# Designing a minibinder for a Morganellaceae HEAT repeat protein

The target is a HEAT repeat domain-containing protein from Morganellaceae, possibly a single domain of it.

Target sequence: MLDKKIELIISFVKRKIDQETLVQEYIENFDEINICYELELSMLEENSDAIEYFLYFGALLKYEYTCIHILNILILMQWHNSHEDLARLLQRYKDPSSVDALYQVSNFELEYLDFDDSYALAVKCIWGLGDIGTPEALEKLKILSTSDNEIIKENAINQLKRRSK

Starting binder: MTLLEQVKNAKNAVEFAEANNKIYNQQYKALAAKYGAKGDEHMEFLKSLPEYQKAFEIRKAALRVIIPSSKEEYLASKRQ

This is the structural model for those sequences.
Amino acid sequence: MLDKKIELIISFVKRKIDQETLVQEYIENFDEINICYELELSMLEENSDAIEYFLYFGALLKYEYTCIHILNILILMQWHNSHEDLARLLQRYKDPSSVDALYQVSNFELEYLDFDDSYALAVKCIWGLGDIGTPEALEKLKILSTSDNEIIKENAINQLKRRSK
Amino acid sequence: MTLLEQVKNAKNAVEFAEANNKIYNQQYKALAAKYGAKGDEHMEFLKSLPEYQKAFEIRKAALRVIIPSSKEEYLASKRQ
């Protein structure tokens, strides 16, 4: 079942089928498109590839995620490589429940990002905190604005400036 | 409190992730020291090891407190 779901998505990526065919065949074979559920199952199995494919599928469909709590847990897991995609999702939803997760991830040192001198993941988390903008998010941004990392510091300051208008 | 008990007692995403990551990182560091370098091919090898699977089952058991064990349970009860 999982392998066939992923094979359908791969067929679209390889341009063997179009998006309409992908959606039609997926629903025909699996009854629905429930990406929140697939992310939960993939997390139970620590299946990094499945996380990547289902997040891609959700982005393709502009899927409406109702499972913010699952996204919060998933972005905190260190066994996958999809943290930047998740940070962008949490930024879009602006849910206050994501503040602590975004703050912690902004300080992660993930091995697959060891060579990223732009600190793109941390920057995306900081922008997410800015968009949430609650007192708790601003408190986290104030901490980050004192970072020894100049990129993190400057981005946190910019978010605090944006929110103070 | 044991790491397993910490993971099972977690009350929110951050507490769960901190406890879960601690088990993951401790086991990963031990296996990396024993079997060498990282990478996708090395990760697949490490995941095949009994030591990895044992720690994974502990993390999975704790995660099932939060995540339903079937699609029926998911559809009937789960929402945040």

All structures and effects on binding described here are computed predictions, not laboratory measurements.

## The binder's C-terminal end and helix 2

What does R79Q do at the far end of the binder's helix 4? Predicted binding is unchanged, and the starting design remains the parent sequence. Neither arginine nor glutamine keeps a steady hold on the target here. Binder K38 loses its contact with target E111, at no evident cost.

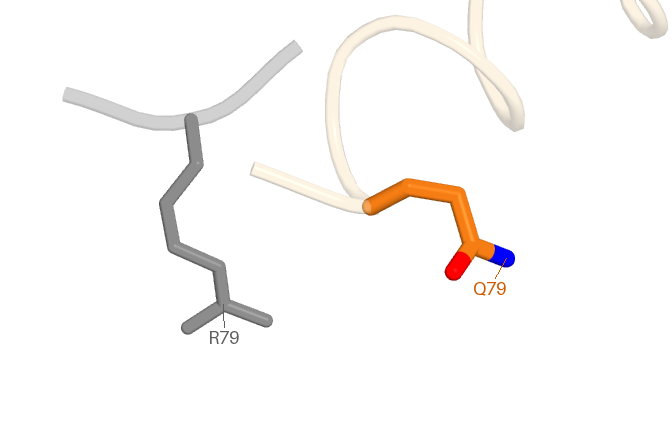
R79Q is shown with the old binder overlaid on the new pose, the old side chain gray and the new one orange, and no target residue (blue in these views) near enough to draw. In every panel, a dashed line is a polar contact in that particular model; only those that persist from model to model count as bonds in the text.

Does one extra carbon matter, as in V14I on helix 2? This candidate is predicted to bind much more tightly and becomes the parent sequence. Valine lies against target D100 and Q104, whereas isoleucine meets D100 and the nonpolar L76. Binder N21 also gains a hydrogen bond to the backbone of target Q78, while K38 leaves target E111. The longer side chain may help seat the helix.

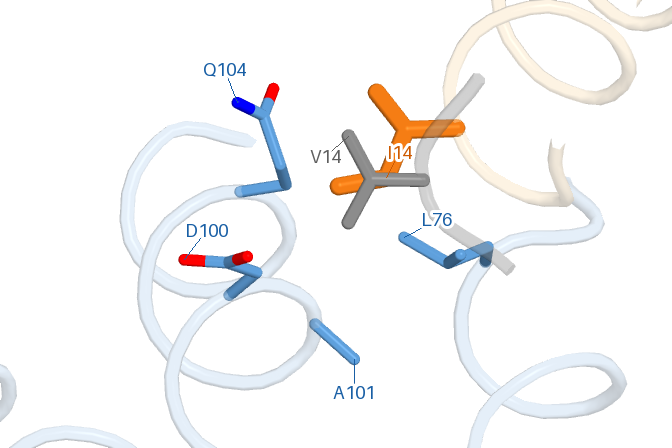
V14I is shown with target L76, D100, A101 and Q104.

How does the same helix take F16N? The change is predicted to be strongly deleterious. The phenylalanine rests against target M77, and with asparagine the binder has no reliable placement. Methionine pairs well with aromatic rings, and a small polar amide is probably a poor substitute.

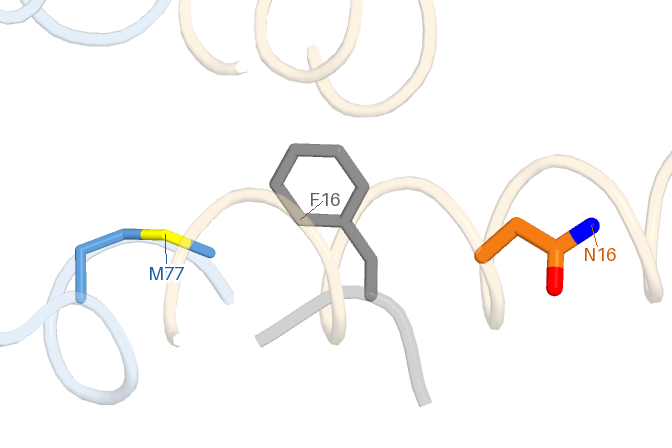
F16N is overlaid on the parent pose beside target M77.

And what of F16I? It is a poorer predicted binder, so F16 stays. Isoleucine touches target I73 instead of M77, and the binder shifts. Binder N20 and L63 now reach M77 and A13 reaches target N72, but L63 loses target L44 and K47 loses its hydrogen bond to target E46. Hydrophobicity seems to help only partway, with the ring's size or shape mattering too.

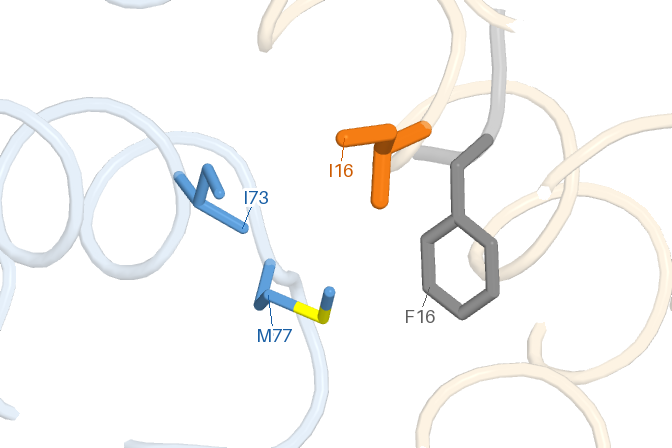
F16I is shown with target I73 and M77.

## Helix 4 and its neighbors

What happens when A13I, F16H, F56L and L63K arrive together? Predicted binding falls sharply, and the candidate has no dependable pose. In the parent sequence, A13 touches target I73, F16 touches M77, F56 covers E45 and E46, and L63 sits against M43 and L44. Losing the phenyl ring at 16 and putting a charge against that nonpolar pair are both plausible causes, but neither is isolated.

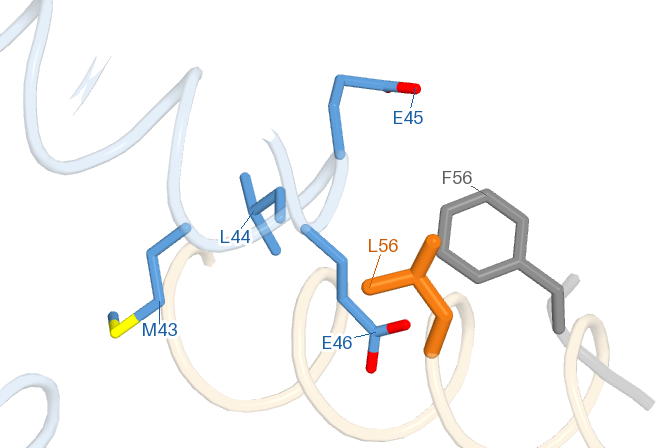
F56L is overlaid on the parent pose with target M43, L44, E45 and E46.

What follows from reversing a charge on helix 4 with K60E? The change is predicted to destabilize the complex severely. Lysine does two jobs, laying its carbon chain against target L44 and forming a salt bridge with target E45. Glutamate would bring like charges together, which may be why no convincing arrangement emerges.

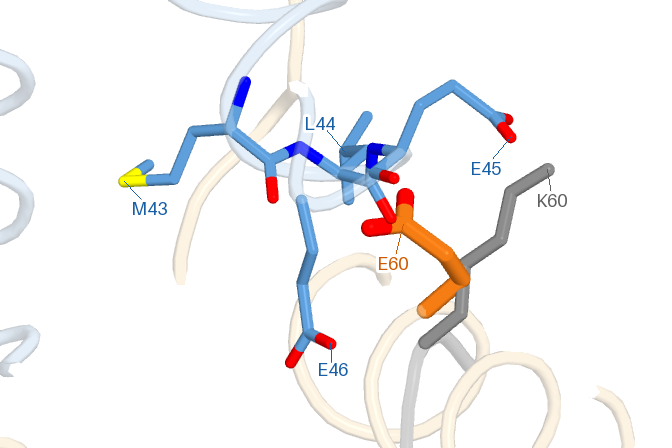
K60E is overlaid on the parent pose with target M43, L44, E45 and E46.

Farther along that helix, how does K71Y fare? It is a better predicted binder and becomes the parent sequence. The lysine has no lasting partner, while tyrosine settles against target H69, probably supplying useful contact surface. Binder N20 takes up hydrogen bonding to target E46 as K47 and Y52 give it up, and binder Y74 reaches target S97.

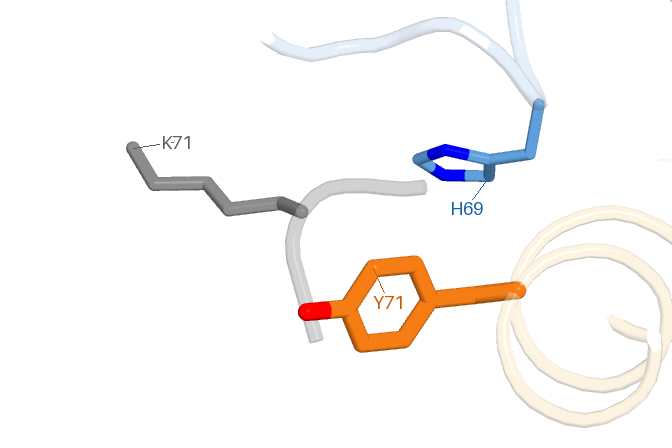
K71Y is shown beside target H69, with the old binder overlaid on the new pose.

## Along both contact helices

What is the combined effect of Y28R, S48Q, I58V and P68E? Predicted binding is improved, and all four changes are carried forward. Tyrosine at 28 rests against E111 in a target loop, and arginine keeps that contact while adding a salt bridge. The other three positions have no steady contact before or after. Binder I67 also gains target I73, while Y74 loses target S97. The new charge pair is the most visible explanation, though the credit belongs to the group.

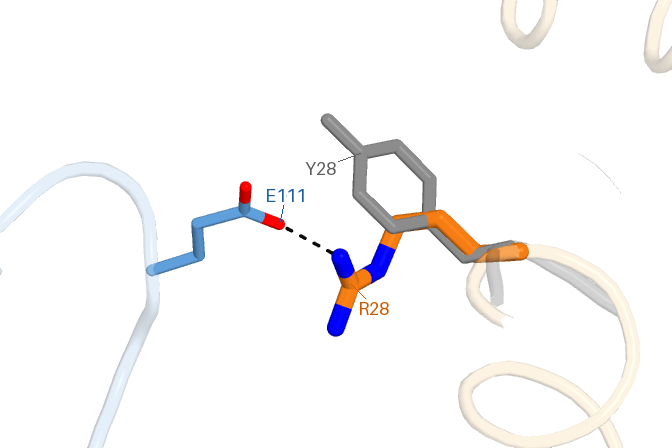
Y28R is shown with target E111.

Where do A13V, I14V, N21F and I67V lead? This candidate is predicted to bind far more weakly, and its position on the target is uncertain. In the parent sequence, A13 only grazes target I73 and L76, I14 meets D100 and Q104, and I67 nestles among E40, M43, L44, I70 and I73. Binder N21 hydrogen bonds to the target backbone at L76 and Q78, which a phenylalanine side chain cannot do. That loss may matter, as may the shorter reach at 67.

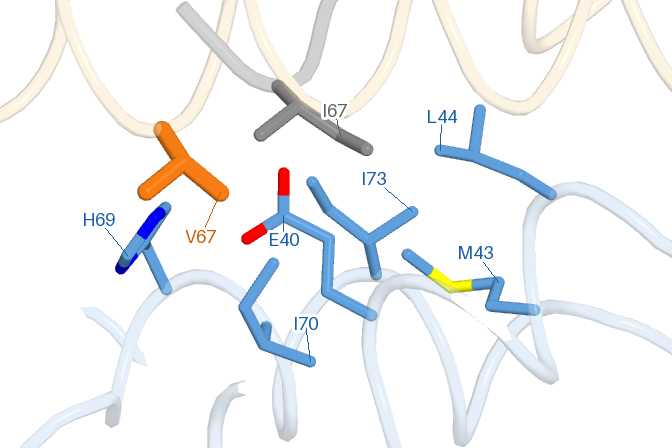
I67V is overlaid on the parent pose with target E40, M43, L44, H69, I70 and I73.

What about I14V by itself? It is predicted to be neutral, and the parent sequence keeps isoleucine. Valine retains target Q104 but lets go of D100, and binder R28 lies less closely against target E111. The contacts do not explain why isoleucine's large earlier advantage has faded. Its value evidently depends on the rest of the sequence.

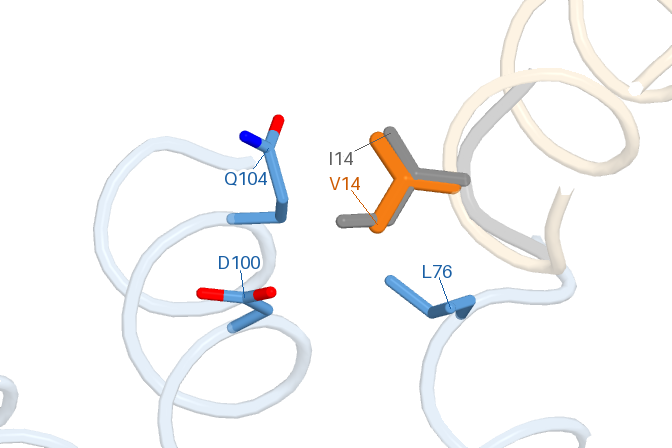
I14V is shown with target L76, D100 and Q104.

What comes of removing a side chain from helix 4 with F56G? Predicted binding is reduced. The ring covers target E45 and E46, whose side chains offer carbon surface as well as charge, while glycine makes no steady contact. The lost cover is a likely cause, and glycine's flexibility may also loosen the helix.

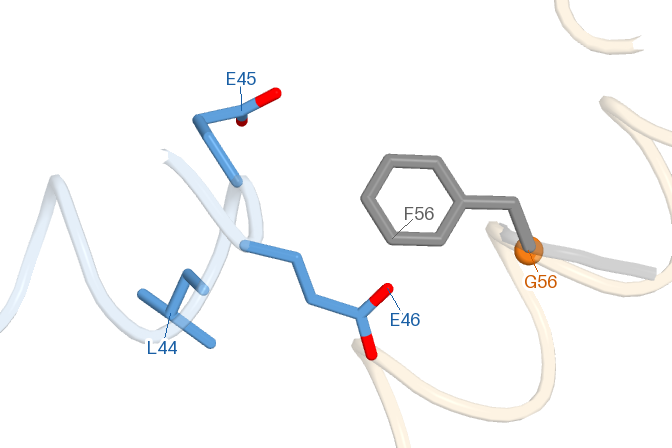
F56G is shown with target L44, E45 and E46.

How does Y71R compare with the parent sequence? Predicted binding is about the same, so tyrosine stays. Arginine lies against target H69 just as tyrosine does. Both carry a flat group that can rest against histidine, suggesting that an aromatic ring is not required.

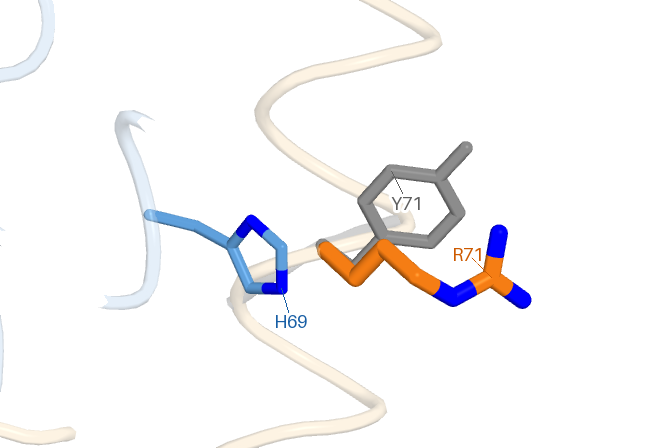
Y71R is shown with target H69.

What if I14V, R28Y, Q48S and Y71K restore four starting residues? The result is a poorer predicted binder. Valine still meets target D100 and Q104, lysine this time touches H69, and position 48 remains out of contact. Tyrosine at 28, however, has no steady partner, so the salt bridge to target E111 is gone. Binder K47 and Y52 replace N20 in bonding to target E46. Since I14V alone is neutral, suspicion falls on 28 and 71, without separating them.

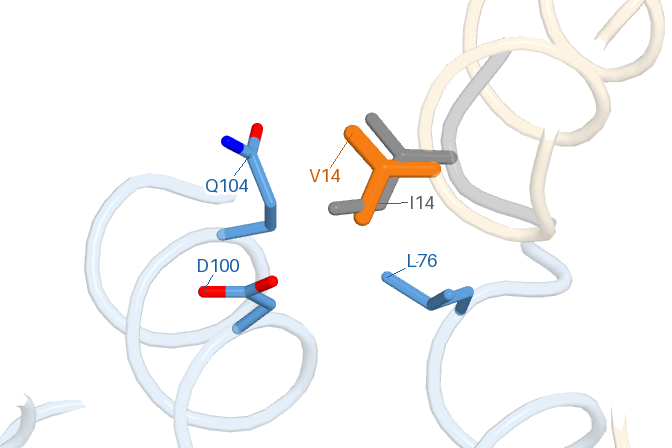
I14V, one of this candidate's changes, is shown with target L76, D100 and Q104.

How does the binder respond to I14N, R28M, K60W and S70E? It is predicted to bind more weakly. Asparagine only brushes target L76, D100 and Q104, and methionine loses E111. Tryptophan keeps target L44 but cannot form the salt bridge to E45, while glutamate touches I73 as serine does. Binder K47 and Y52 gain hydrogen bonds around target E45 and E46 as N20 loses its own. These apparently fail to offset two lost salt bridges and a looser fit at 14.

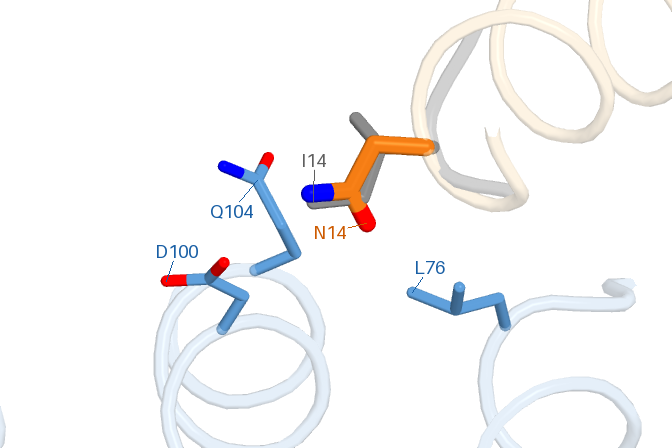
I14N is shown with target L76, D100 and Q104.

## Target residues 40–46 and 68–78

What do N25K, R59N, R64E and I67L do as a set? They are predicted to destabilize the complex. Lysine preserves the hydrogen bond to target Q78, and glutamate at 64 still touches L44. Asparagine at 59 gives up the salt bridge with target E46 and hardly reaches it. Leucine keeps most of isoleucine's neighbors but misses target I70, and binder R28 lies less closely against E111. Removing positive charge from helix 4, opposite target glutamates, is one plausible cause.

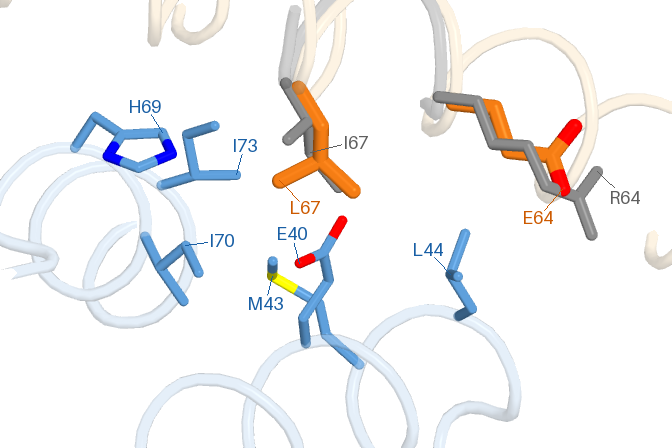
I67L and R64E are shown with target E40, M43, L44, H69, I70 and I73.

Can helix 4 accommodate K60V, I67P, S70K and Y74L? The combination is predicted to be highly deleterious, leaving no trustworthy pose. Valine cannot replace the salt bridge from K60 to target E45, and the contacts of S70 with target I73 and Y74 with target I68 are put at risk. Proline lacks a backbone hydrogen bond donor and may distort the helix just where I67 fits among the target's nonpolar residues.

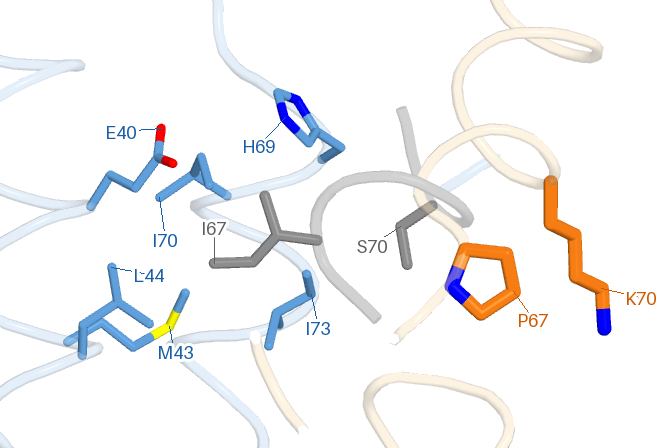
I67P and S70K are overlaid on the parent pose with target E40, M43, L44, H69, I70 and I73.

Back on helix 2, what is the effect of N21L? Predicted binding is greatly reduced, and the binder cannot be placed with confidence. Leucine is close to asparagine in size but cannot make its hydrogen bonds to the backbone of target L76 and Q78. Together with the candidate containing N21F, this suggests that the site needs a polar partner for those backbone groups.

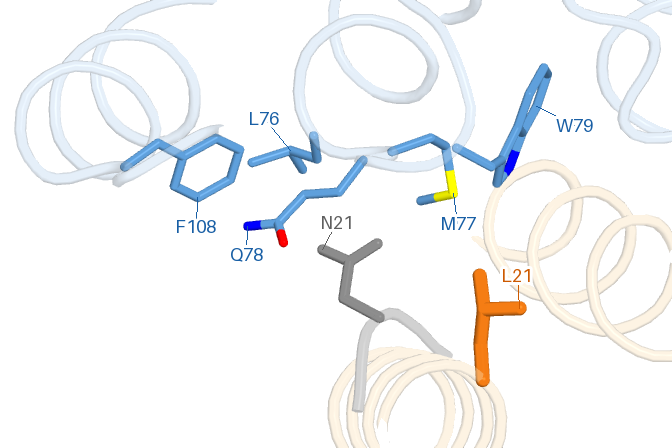
N21L is overlaid on the parent pose with target L76, M77, Q78, W79 and F108.

What difference does F56H make on helix 4? It is predicted to be neutral and is not carried forward. Histidine keeps contact with target E45 and, while losing E46, adds a hydrogen bond to the backbone of L44. Binder Y52 picks up a hydrogen bond to target E46. Set beside F56G, this suggests that the position benefits from a ring, which can be polar.

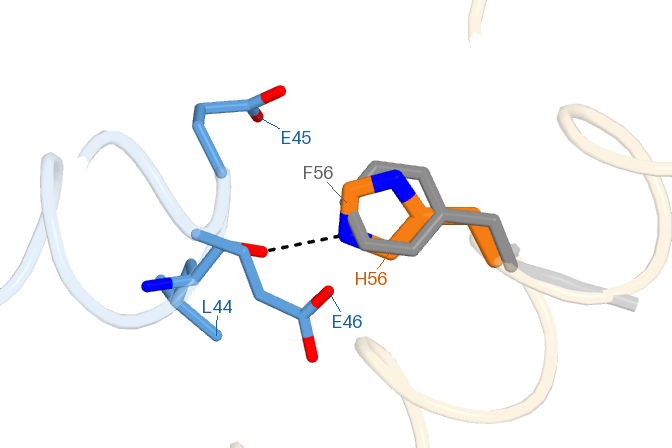
F56H is shown with target L44, E45 and E46.

## What the target wants from a binder

The best design carries V14I, Y28R, S48Q, I58V, P68E and K71Y. It is predicted to bind much more tightly than the starting design, with a confidently modelled interface.

Final binder: MTLLEQVKNAKNAIEFAEANNKIYNQQRKALAAKYGAKGDEHMEFLKQLPEYQKAFEVRKAALRVIIESSYEEYLASKRQ

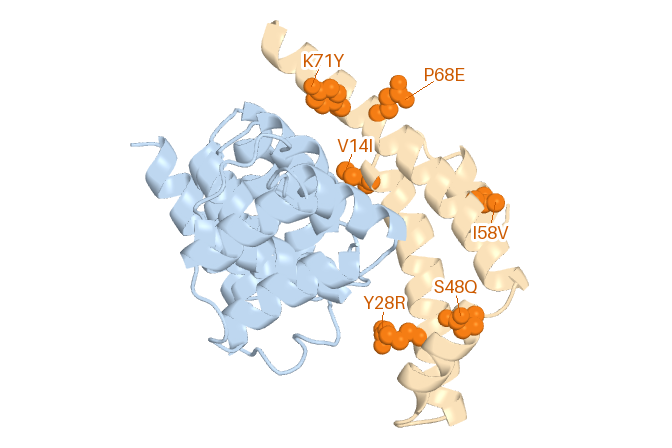
The final complex shows the target in pale blue, the binder in pale orange and the side chains that differ from the start as orange spheres.

On binder helix 2, the predictions favor phenylalanine at 16 against target M77 and asparagine at 21 to bond with the backbone of target L76 and Q78. Binder A17, Y24 and N25 complete the contact with the target's L76–W79 stretch. Position 14 suits a branched nonpolar residue, with isoleucine ahead of valine in one setting and level with it in another. Arginine at 28 complements target E111, although that evidence comes from grouped changes.

On helix 4, the predictions favor a ring at 56, lysine at 60 facing target E45, and tyrosine or arginine at 71 against target H69. Grouped changes also support keeping R59 opposite target E46, and the nonpolar L63 and I67 against the patch around target M43 and L44.

The predicted hazards are a negative charge at 60, a nonpolar residue at 21, loss of the phenyl ring at 16, glycine at 56 and, less certainly, a charge at 63 or proline at 67.